Scientist: The target is staphostatin B, a staphylococcal protease inhibitor, and the binder is an antibody Fv.

Target sequence: MYQLHFIHINDDALTLTKSKQDTIHLFIGNWINPSAQKSISIRTGVDTNHNQYQILQIDTEHQRIKLTSEEDPQLMYILDYEDTNHIFIQTSVKNSYGTSRPIRYEKF

Starting heavy and light chains, each numbered sequentially: VH: EVQLQQSGAELARPGASVKLSCKASGYTFTFYNIQWVKQRPGQGLEWIGAIFPRDGETRYIQNFKGKATLTADKSSSTAYMQLSSLASEDSAVYYCARELFTPDGSITDYWGQGTSVTVSS VL: DIVMTQSPASLSMAIGEKVTIRCITSTDVGNDVNWYQQKPGEPPKLLISETTKLQPGVPSRFSSSGYGTDFVFTIENMLSEDVADYYCLQNLYYPYTFGGGTKLEIK

Here is the predicted structure of the unmutated complex.
Amino acid sequence: MYQLHFIHINDDALTLTKSKQDTIHLFIGNWINPSAQKSISIRTGVDTNHNQYQILQIDTEHQRIKLTSEEDPQLMYILDYEDTNHIFIQTSVKNSYGTSRPIRYEKF
Amino acid sequence: EVQLQQSGAELARPGASVKLSCKASGYTFTFYNIQWVKQRPGQGLEWIGAIFPRDGETRYIQNFKGKATLTADKSSSTAYMQLSSLASEDSAVYYCARELFTPDGSITDYWGQGTSVTVSS
Amino acid sequence: DIVMTQSPASLSMAIGEKVTIRCITSTDVGNDVNWYQQKPGEPPKLLISETTKLQPGVPSRFSSSGYGTDFVFTIENMLSEDVADYYCLQNLYYPYTFGGGTKLEIK
Repeated sequence: MYQLHFIHINDDALTLTKSKQDTIHLFIGNWINPSAQKSISIRTGVDTNHNQYQILQIDTEHQRIKLTSEEDPQLMYILDYEDTNHIFIQTSVKNSYGTSRPIRYEKF
Repeated sequence: EVQLQQSGAELARPGASVKLSCKASGYTFTFYNIQWVKQRPGQGLEWIGAIFPRDGETRYIQNFKGKATLTADKSSSTAYMQLSSLASEDSAVYYCARELFTPDGSITDYWGQGTSVTVSS
Repeated sequence: DIVMTQSPASLSMAIGEKVTIRCITSTDVGNDVNWYQQKPGEPPKLLISETTKLQPGVPSRFSSSGYGTDFVFTIENMLSEDVADYYCLQNLYYPYTFGGGTKLEIK
């Protein structure tokens, strides 16, 4: 059984340029890593549950977004766009490590 | 065929700097990490850091922050490691290695031949 | 940083005997442990990735198992060509870290 995670990106707080909005939209969707039996749903909007993330950085040149959990600022995602069907996700873990290596997810 | 060709042996004095190179061929350079590994004579392997040539992002183990600087030149498909403020403990063989990200994980499938650095007073 | 505690540091085995090498990690790394062989004067060679995935060309007498924090590497029926240094590596979290190594010799 796959672990399902939700990431709700808070994009309401800022006036974003079109290129930044386009960069965020590259990651919207449902993503799966079958080998790790994990799936992640990435959406925009406000969510009062535990899945709300703030944008730390949007890198339009490298098609990358850095996010931090509103509930736990040490929990971070780095999203890198590869193509329409693939992204890489790096995660932080509380209490001492750097991020994970980029882990490839495919569109589901 | 994939190759990582490293620069030749270095002899340096304490306090100097050296810049090691790792030239990649046979694959698309910007799609893979280059990792660097140190091995002192008769000692084990020590991971130094990695660079992703697409965007120049780097990661270092704490002991090498400030000691090693990793860079990459996309136009020549070459990764570099500069070692600064050399001391006797920096005398070692330094390897570069390519990291492949797969759906299942990460493998380091090709290694350079190693570059020997000798620091002597 | 994640500490990889590899044991034993050295091991002398007769040909045909079973070799067992263990790595203990300071935190859960899932199955993201690689095993490397290194012979004198050569770069390391990847034998096993993701704990159990034998690389092309590596004999089936090599195997490994584990998950989380406890990992075991095995050579069935040791041969003289297996004399080398062996290393585990975790590659889930940066910085990546190697175990201290095991020198394998013929008794």

Where does the antibody sit?

Colleague: On the target's loop from Y97 to P102, plus nearby residues including S35, H62, R64 and F88. The structures are predictions, and every effect on binding is a judgment computed from the modelled interface, with nothing measured.

Scientist: What about light T27F with light Y94M? T27 hydrogen-bonds to target Y97, while Y94 makes backbone hydrogen bonds with target G98 and T99 and packs against S100 and R101.

Colleague: Predicted binding is reduced against the starting design. The variant has no reliable placement, so its contacts are unknown. Losing either the threonine hydroxyl or the tyrosine ring could be responsible.

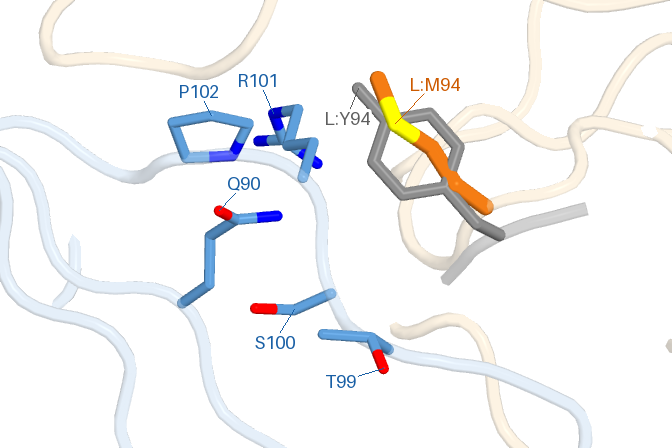
Light Y94M near target T99, S100 and R101, with the old side chain gray, the new one orange and target residues blue. The close-ups each come from a single predicted structure, whose polar contacts are dashed; the description keeps to bonds found in a majority of the models.

Scientist: And heavy G105Y with heavy S106R? In CDR-H3, G105 grazes target R101 and S106 rests against it.

Colleague: The pair is predicted to impair binding, and the pose is uncertain. Both add bulk, and an arginine beside target R101 may add repulsion.

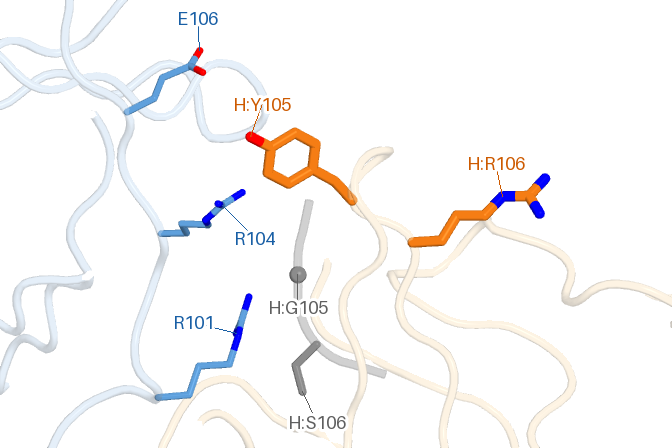
Heavy G105Y and S106R, laid onto the earlier pose, near target R101, R104 and E106.

Scientist: Suppose heavy S106N joins light Y94H, changing two residues that pack on target R101?

Colleague: Computed binding goes down, with no dependable pose. Histidine's smaller, more polar ring may cover the loop less well, though the asparagine could also contribute.

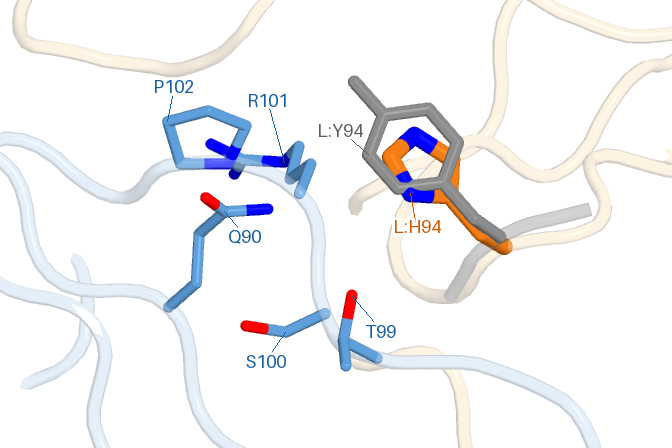
Light Y94H near target T99, S100 and R101.

Scientist: How about light L92V with light Y94E? Both original residues hydrogen-bond to the target loop through their backbones, L92 at R101.

Colleague: That is strongly disfavored by the calculation, which settles on no clear arrangement. Backbone bonds need the right loop shape, and these side chains may not support it.

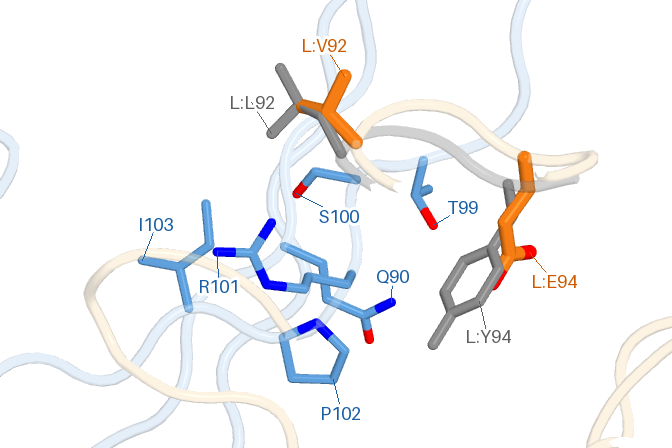
Light L92V and Y94E, laid onto the earlier pose, near target T99, S100 and R101.

Scientist: Then heavy S106G with light L92K, both at positions touching target R101?

Colleague: They are predicted to destabilize the complex, and its geometry is unclear. Glycine removes a packing side chain, while lysine puts positive charge near an arginine. Either might hurt.

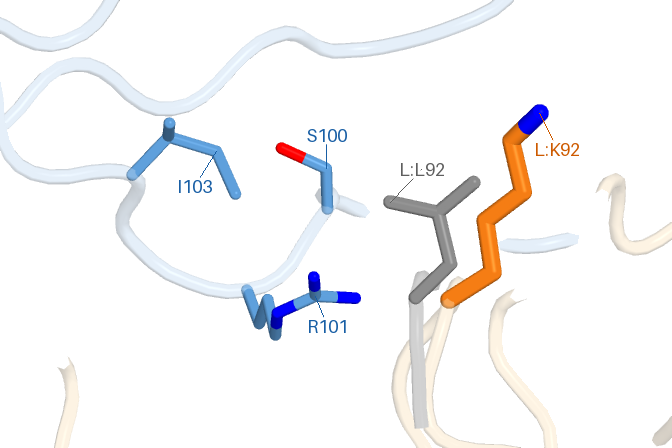
Light L92K near target S100, R101 and I103.

Scientist: What of light N91P with light Y93N? N91 has a backbone hydrogen bond to target R101, and Y93 lies against target Y97 and S100.

Colleague: Predicted binding is sharply reduced, leaving no trustworthy pose. Proline could distort CDR-L3, and asparagine offers much less packing surface than tyrosine.

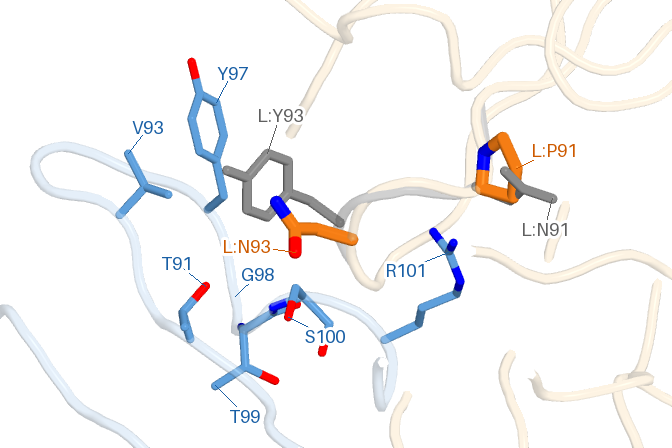
Light N91P and Y93N, laid onto the earlier pose, near target Y97, S100 and R101.

Scientist: Consider heavy D104Y with light Y96P. D104 hydrogen-bonds to target S35, and Y96 packs against target R101.

Colleague: Computed binding goes down steeply, and new contacts can't be assigned. Removing a ring from beside the arginine may be costly, as may putting a bulky one beside the serine.

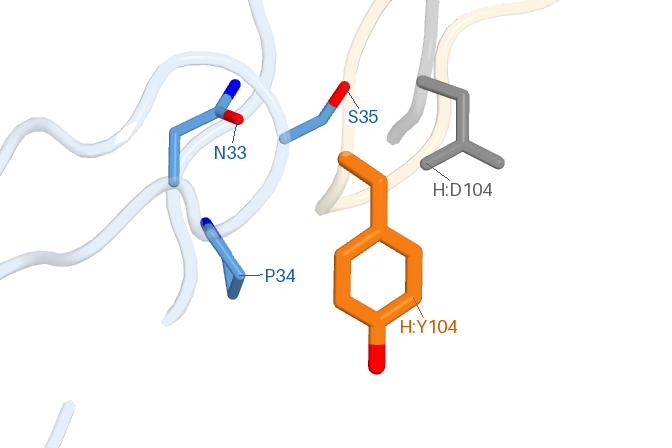
Heavy D104Y near target N33, P34 and S35.

Scientist: And heavy D55N with light Y93H? D55 touches target H62 and forms a salt bridge with R64, while Y93 meets target Y97 and S100.

Colleague: The calculation disfavors them and leaves the pose in doubt. Neutral asparagine cannot keep the salt bridge, and histidine is a smaller ring, but their effects can't be separated.

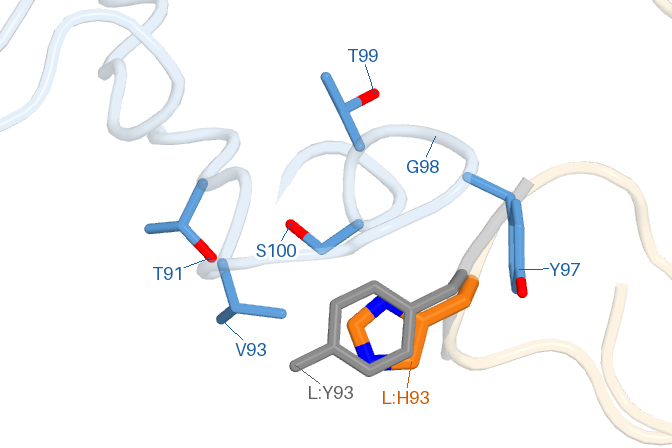
Light Y93H near target Y97, T99 and S100.

Scientist: What happens with heavy R59N and light Y94V? R59 only brushes target I78, Q90 and T99, whereas Y94 lies along the target loop.

Colleague: Predicted binding is reduced, without a credible placement. Valine's short, branched side chain may be a poor substitute for the ring, though the heavy replacement could matter too.

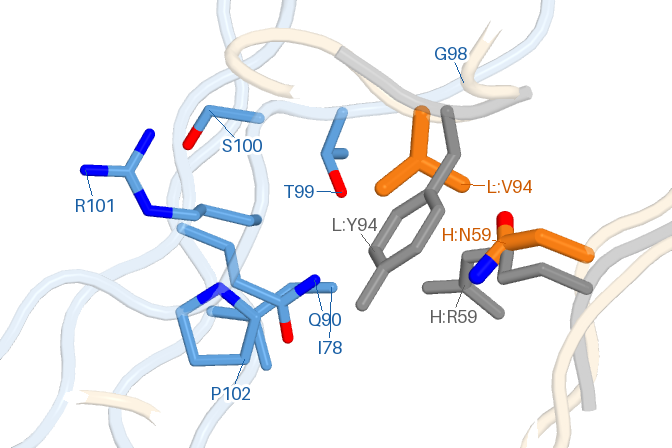
Heavy R59N and light Y94V near target Q90, T99 and R101.

Scientist: How about heavy R54K with light Y93W? R54 hydrogen-bonds to the backbone of target H62 and Y81, and Y93 packs on target Y97 and S100.

Colleague: This variant is predicted to improve binding and becomes the best design so far. K54 has no persistent contact here, while W93 spreads across target T91, V93, T99 and S100. The larger ring plausibly explains the gain, although it isn't tested alone.

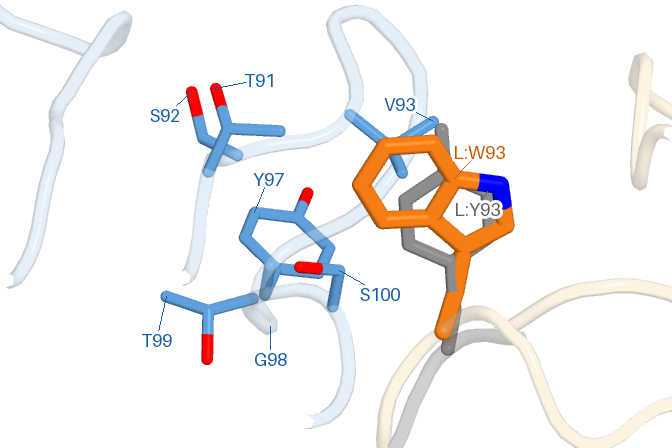
Light Y93W near target T91, V93, T99 and S100.

Scientist: On that design, what about heavy L100D with light E50L? Neither original residue touches the target consistently.

Colleague: Computed binding goes up, so both are carried forward. D100 still makes no lasting contact, and L50 just grazes target S35 and R101. Light W93 gains target Y97 and loses V93. These shifts don't clearly explain the improvement.

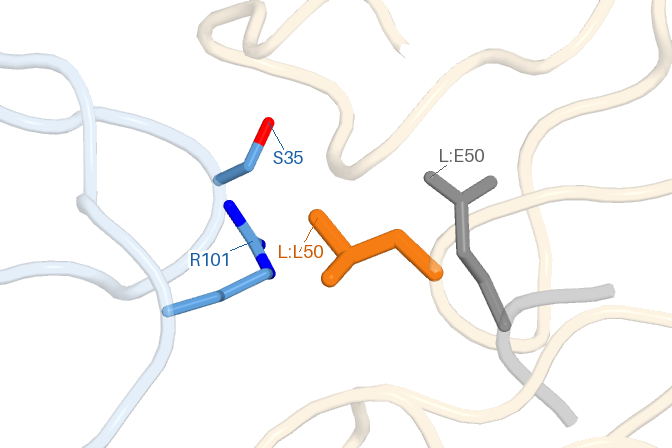
Light E50L near target S35 and R101.

Scientist: And light Y94H with light Y96Q? Both tyrosines pack against target R101, and Y94 also touches S100 and bonds to the T99 backbone.

Colleague: They are predicted to impair binding severely, with no well-defined pose. Tyrosine rings suit arginine's flat, charged end, so losing both may leave it poorly held.

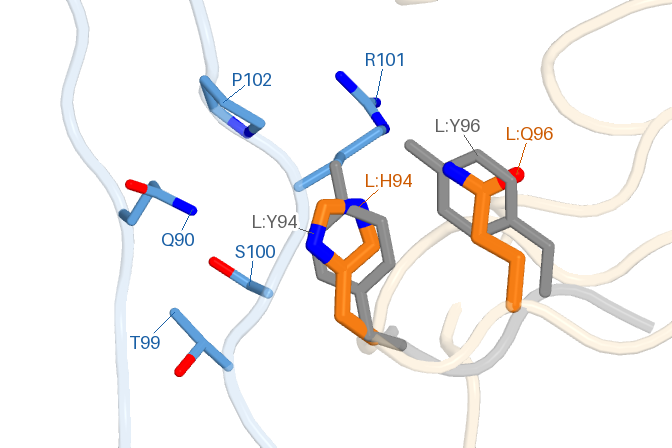
Light Y94H and Y96Q near target T99, S100 and R101.

Scientist: What about heavy F52Y with light N31F? F52 rests on target P102, and N31 skims target S35.

Colleague: Predicted binding is essentially unchanged, so neither is kept. Y52 only brushes target R64, and F31 finds no regular partner. Heavy R59 now packs on target T99 and light T27 hydrogen-bonds to target Y97, perhaps offsetting the lost packing.

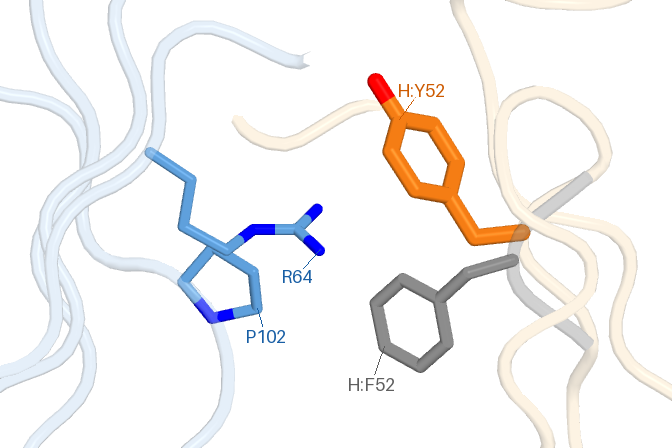
Heavy F52Y near target R64 and P102.

Scientist: Suppose heavy N33G comes with light W93Y? Heavy N33 has no stable contact, while W93 covers target T91 and Y97 through S100.

Colleague: Computed binding goes down. G33 stays out of contact and Y93 packs only on target S100, though light Y94 picks up target P102. That supports a role for tryptophan's breadth, but glycine might also loosen CDR-H1.

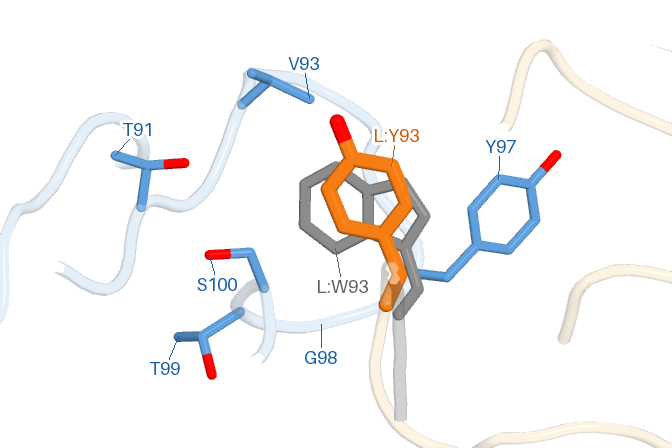
Light W93Y near target T91, Y97 and S100.

Scientist: Then heavy S106Y with light L92F? S106 packs on target R101, and L92 bonds to its backbone.

Colleague: The pair is predicted to destabilize the complex greatly, and no firm pose emerges. Crowding is possible, but smaller residues at these positions also appear in disfavored variants, so a specific fit may matter more than size.

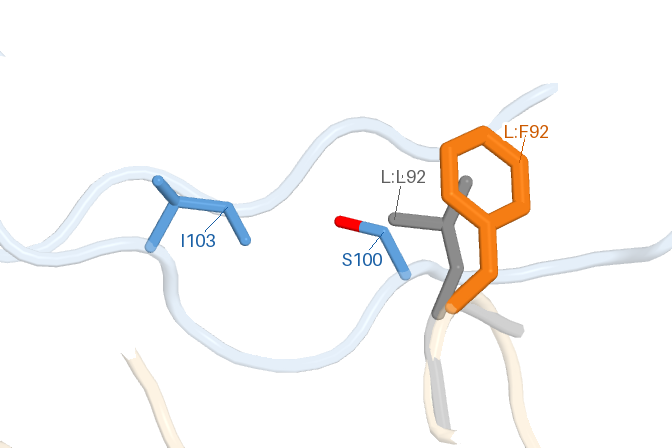
Light L92F, laid onto the earlier pose, near target S100 and I103.

Scientist: What about heavy R59Y with light D32Y? R59 lightly touches target Q90 and T99, and D32 forms a salt bridge with target R101.

Colleague: Predicted binding is improved, making this the best design so far. Y59 hydrogen-bonds to target Q90 and packs on T99, while Y32 packs on target R101 and I103. Heavy E99 now forms a salt bridge with target R101, which may compensate for the lost aspartate.

Heavy F31 also gains target E82, heavy F101 trades target R101 and P102 for R104, and heavy P103 loses a backbone bond to target S35. With so much rearranged, neither tyrosine gets sole credit.

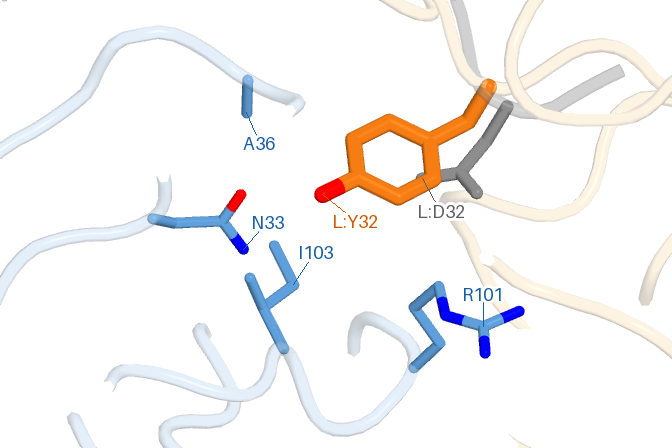
Light D32Y near target R101 and I103.

Scientist: And heavy T102F with light N31K? T102 has no sustained contact, and N31 grazes target S35.

Colleague: They are heavily disfavored by the calculation, and the pose is unresolved. The old contacts don't explain this, though phenylalanine might disturb CDR-H3, or lysine might repel target R101.

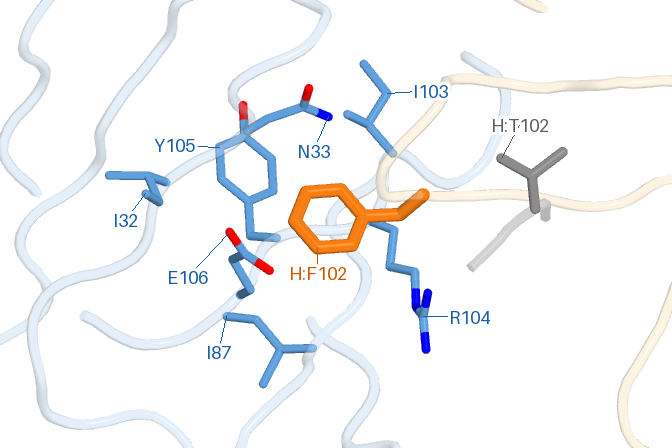
Heavy T102F, laid onto the earlier pose, near target N33, I103 and R104.

Scientist: How about light L92T with light Y94R? Their backbones bond to target R101 and T99 respectively, and Y94 packs along target S100 through P102.

Colleague: Computed binding goes down markedly, with no convincing pose. Y94 again loses its ring, here for a charge matching target R101, and threonine may alter the loop's shape.

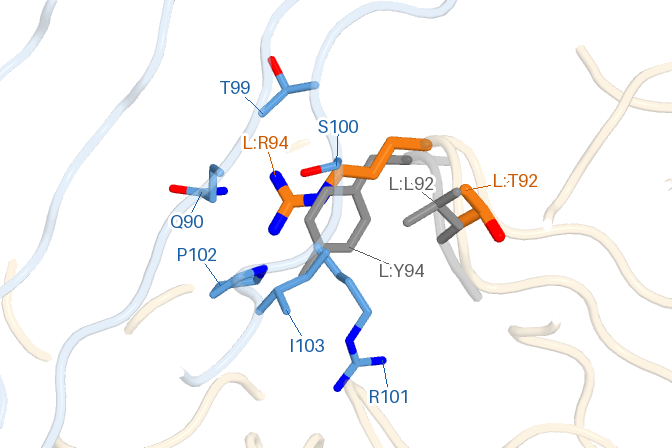
Light L92T and Y94R, laid onto the earlier pose, near target T99, S100 and R101.

Scientist: Which design is best overall?

Colleague: The one carrying heavy R54K, R59Y and L100D with light D32Y, E50L and Y93W. Its predicted binding is greatly improved over the start, though confidence in the interface is only moderate.

Its sequences: VH: EVQLQQSGAELARPGASVKLSCKASGYTFTFYNIQWVKQRPGQGLEWIGAIFPKDGETYYIQNFKGKATLTADKSSSTAYMQLSSLASEDSAVYYCAREDFTPDGSITDYWGQGTSVTVSS VL: DIVMTQSPASLSMAIGEKVTIRCITSTDVGNYVNWYQQKPGEPPKLLISLTTKLQPGVPSRFSSSGYGTDFVFTIENMLSEDVADYYCLQNLWYPYTFGGGTKLEIK

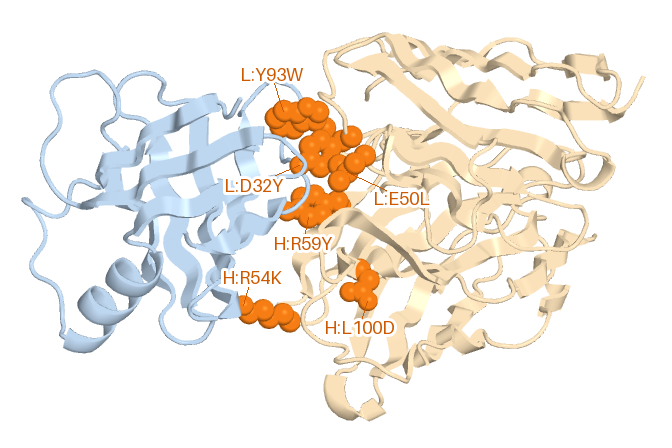
The whole final complex, with the target pale blue, the binder pale orange and side chains that differ from the start as orange spheres.

Scientist: So what does this target want from a binder?

Colleague: The predictions favor a close fit around its Y97 to P102 loop. Light N91, L92 and Y94 supply backbone hydrogen bonds, and a broad ring at light 93 covers the loop. Target R101 is surrounded by tyrosines at light 32, 94 and 96, with heavy E99 supplying negative charge.

Beside the loop, they favor heavy Y59 bonding to target Q90, aromatic heavy F101 against target F88 and R104, and acidic heavy D55 opposite target R64. Heavy K54 ends up pairing with target D80, though it lies close to the like charge of R64.

The calculations disfavor every variant that replaces light L92, light Y94, light Y96 or heavy S106, as well as those with a smaller residue at light 93, proline in CDR-L3 or an added ring in CDR-H3. Since all replacements come in pairs, these are patterns to avoid, with the contribution of each single residue still uncertain.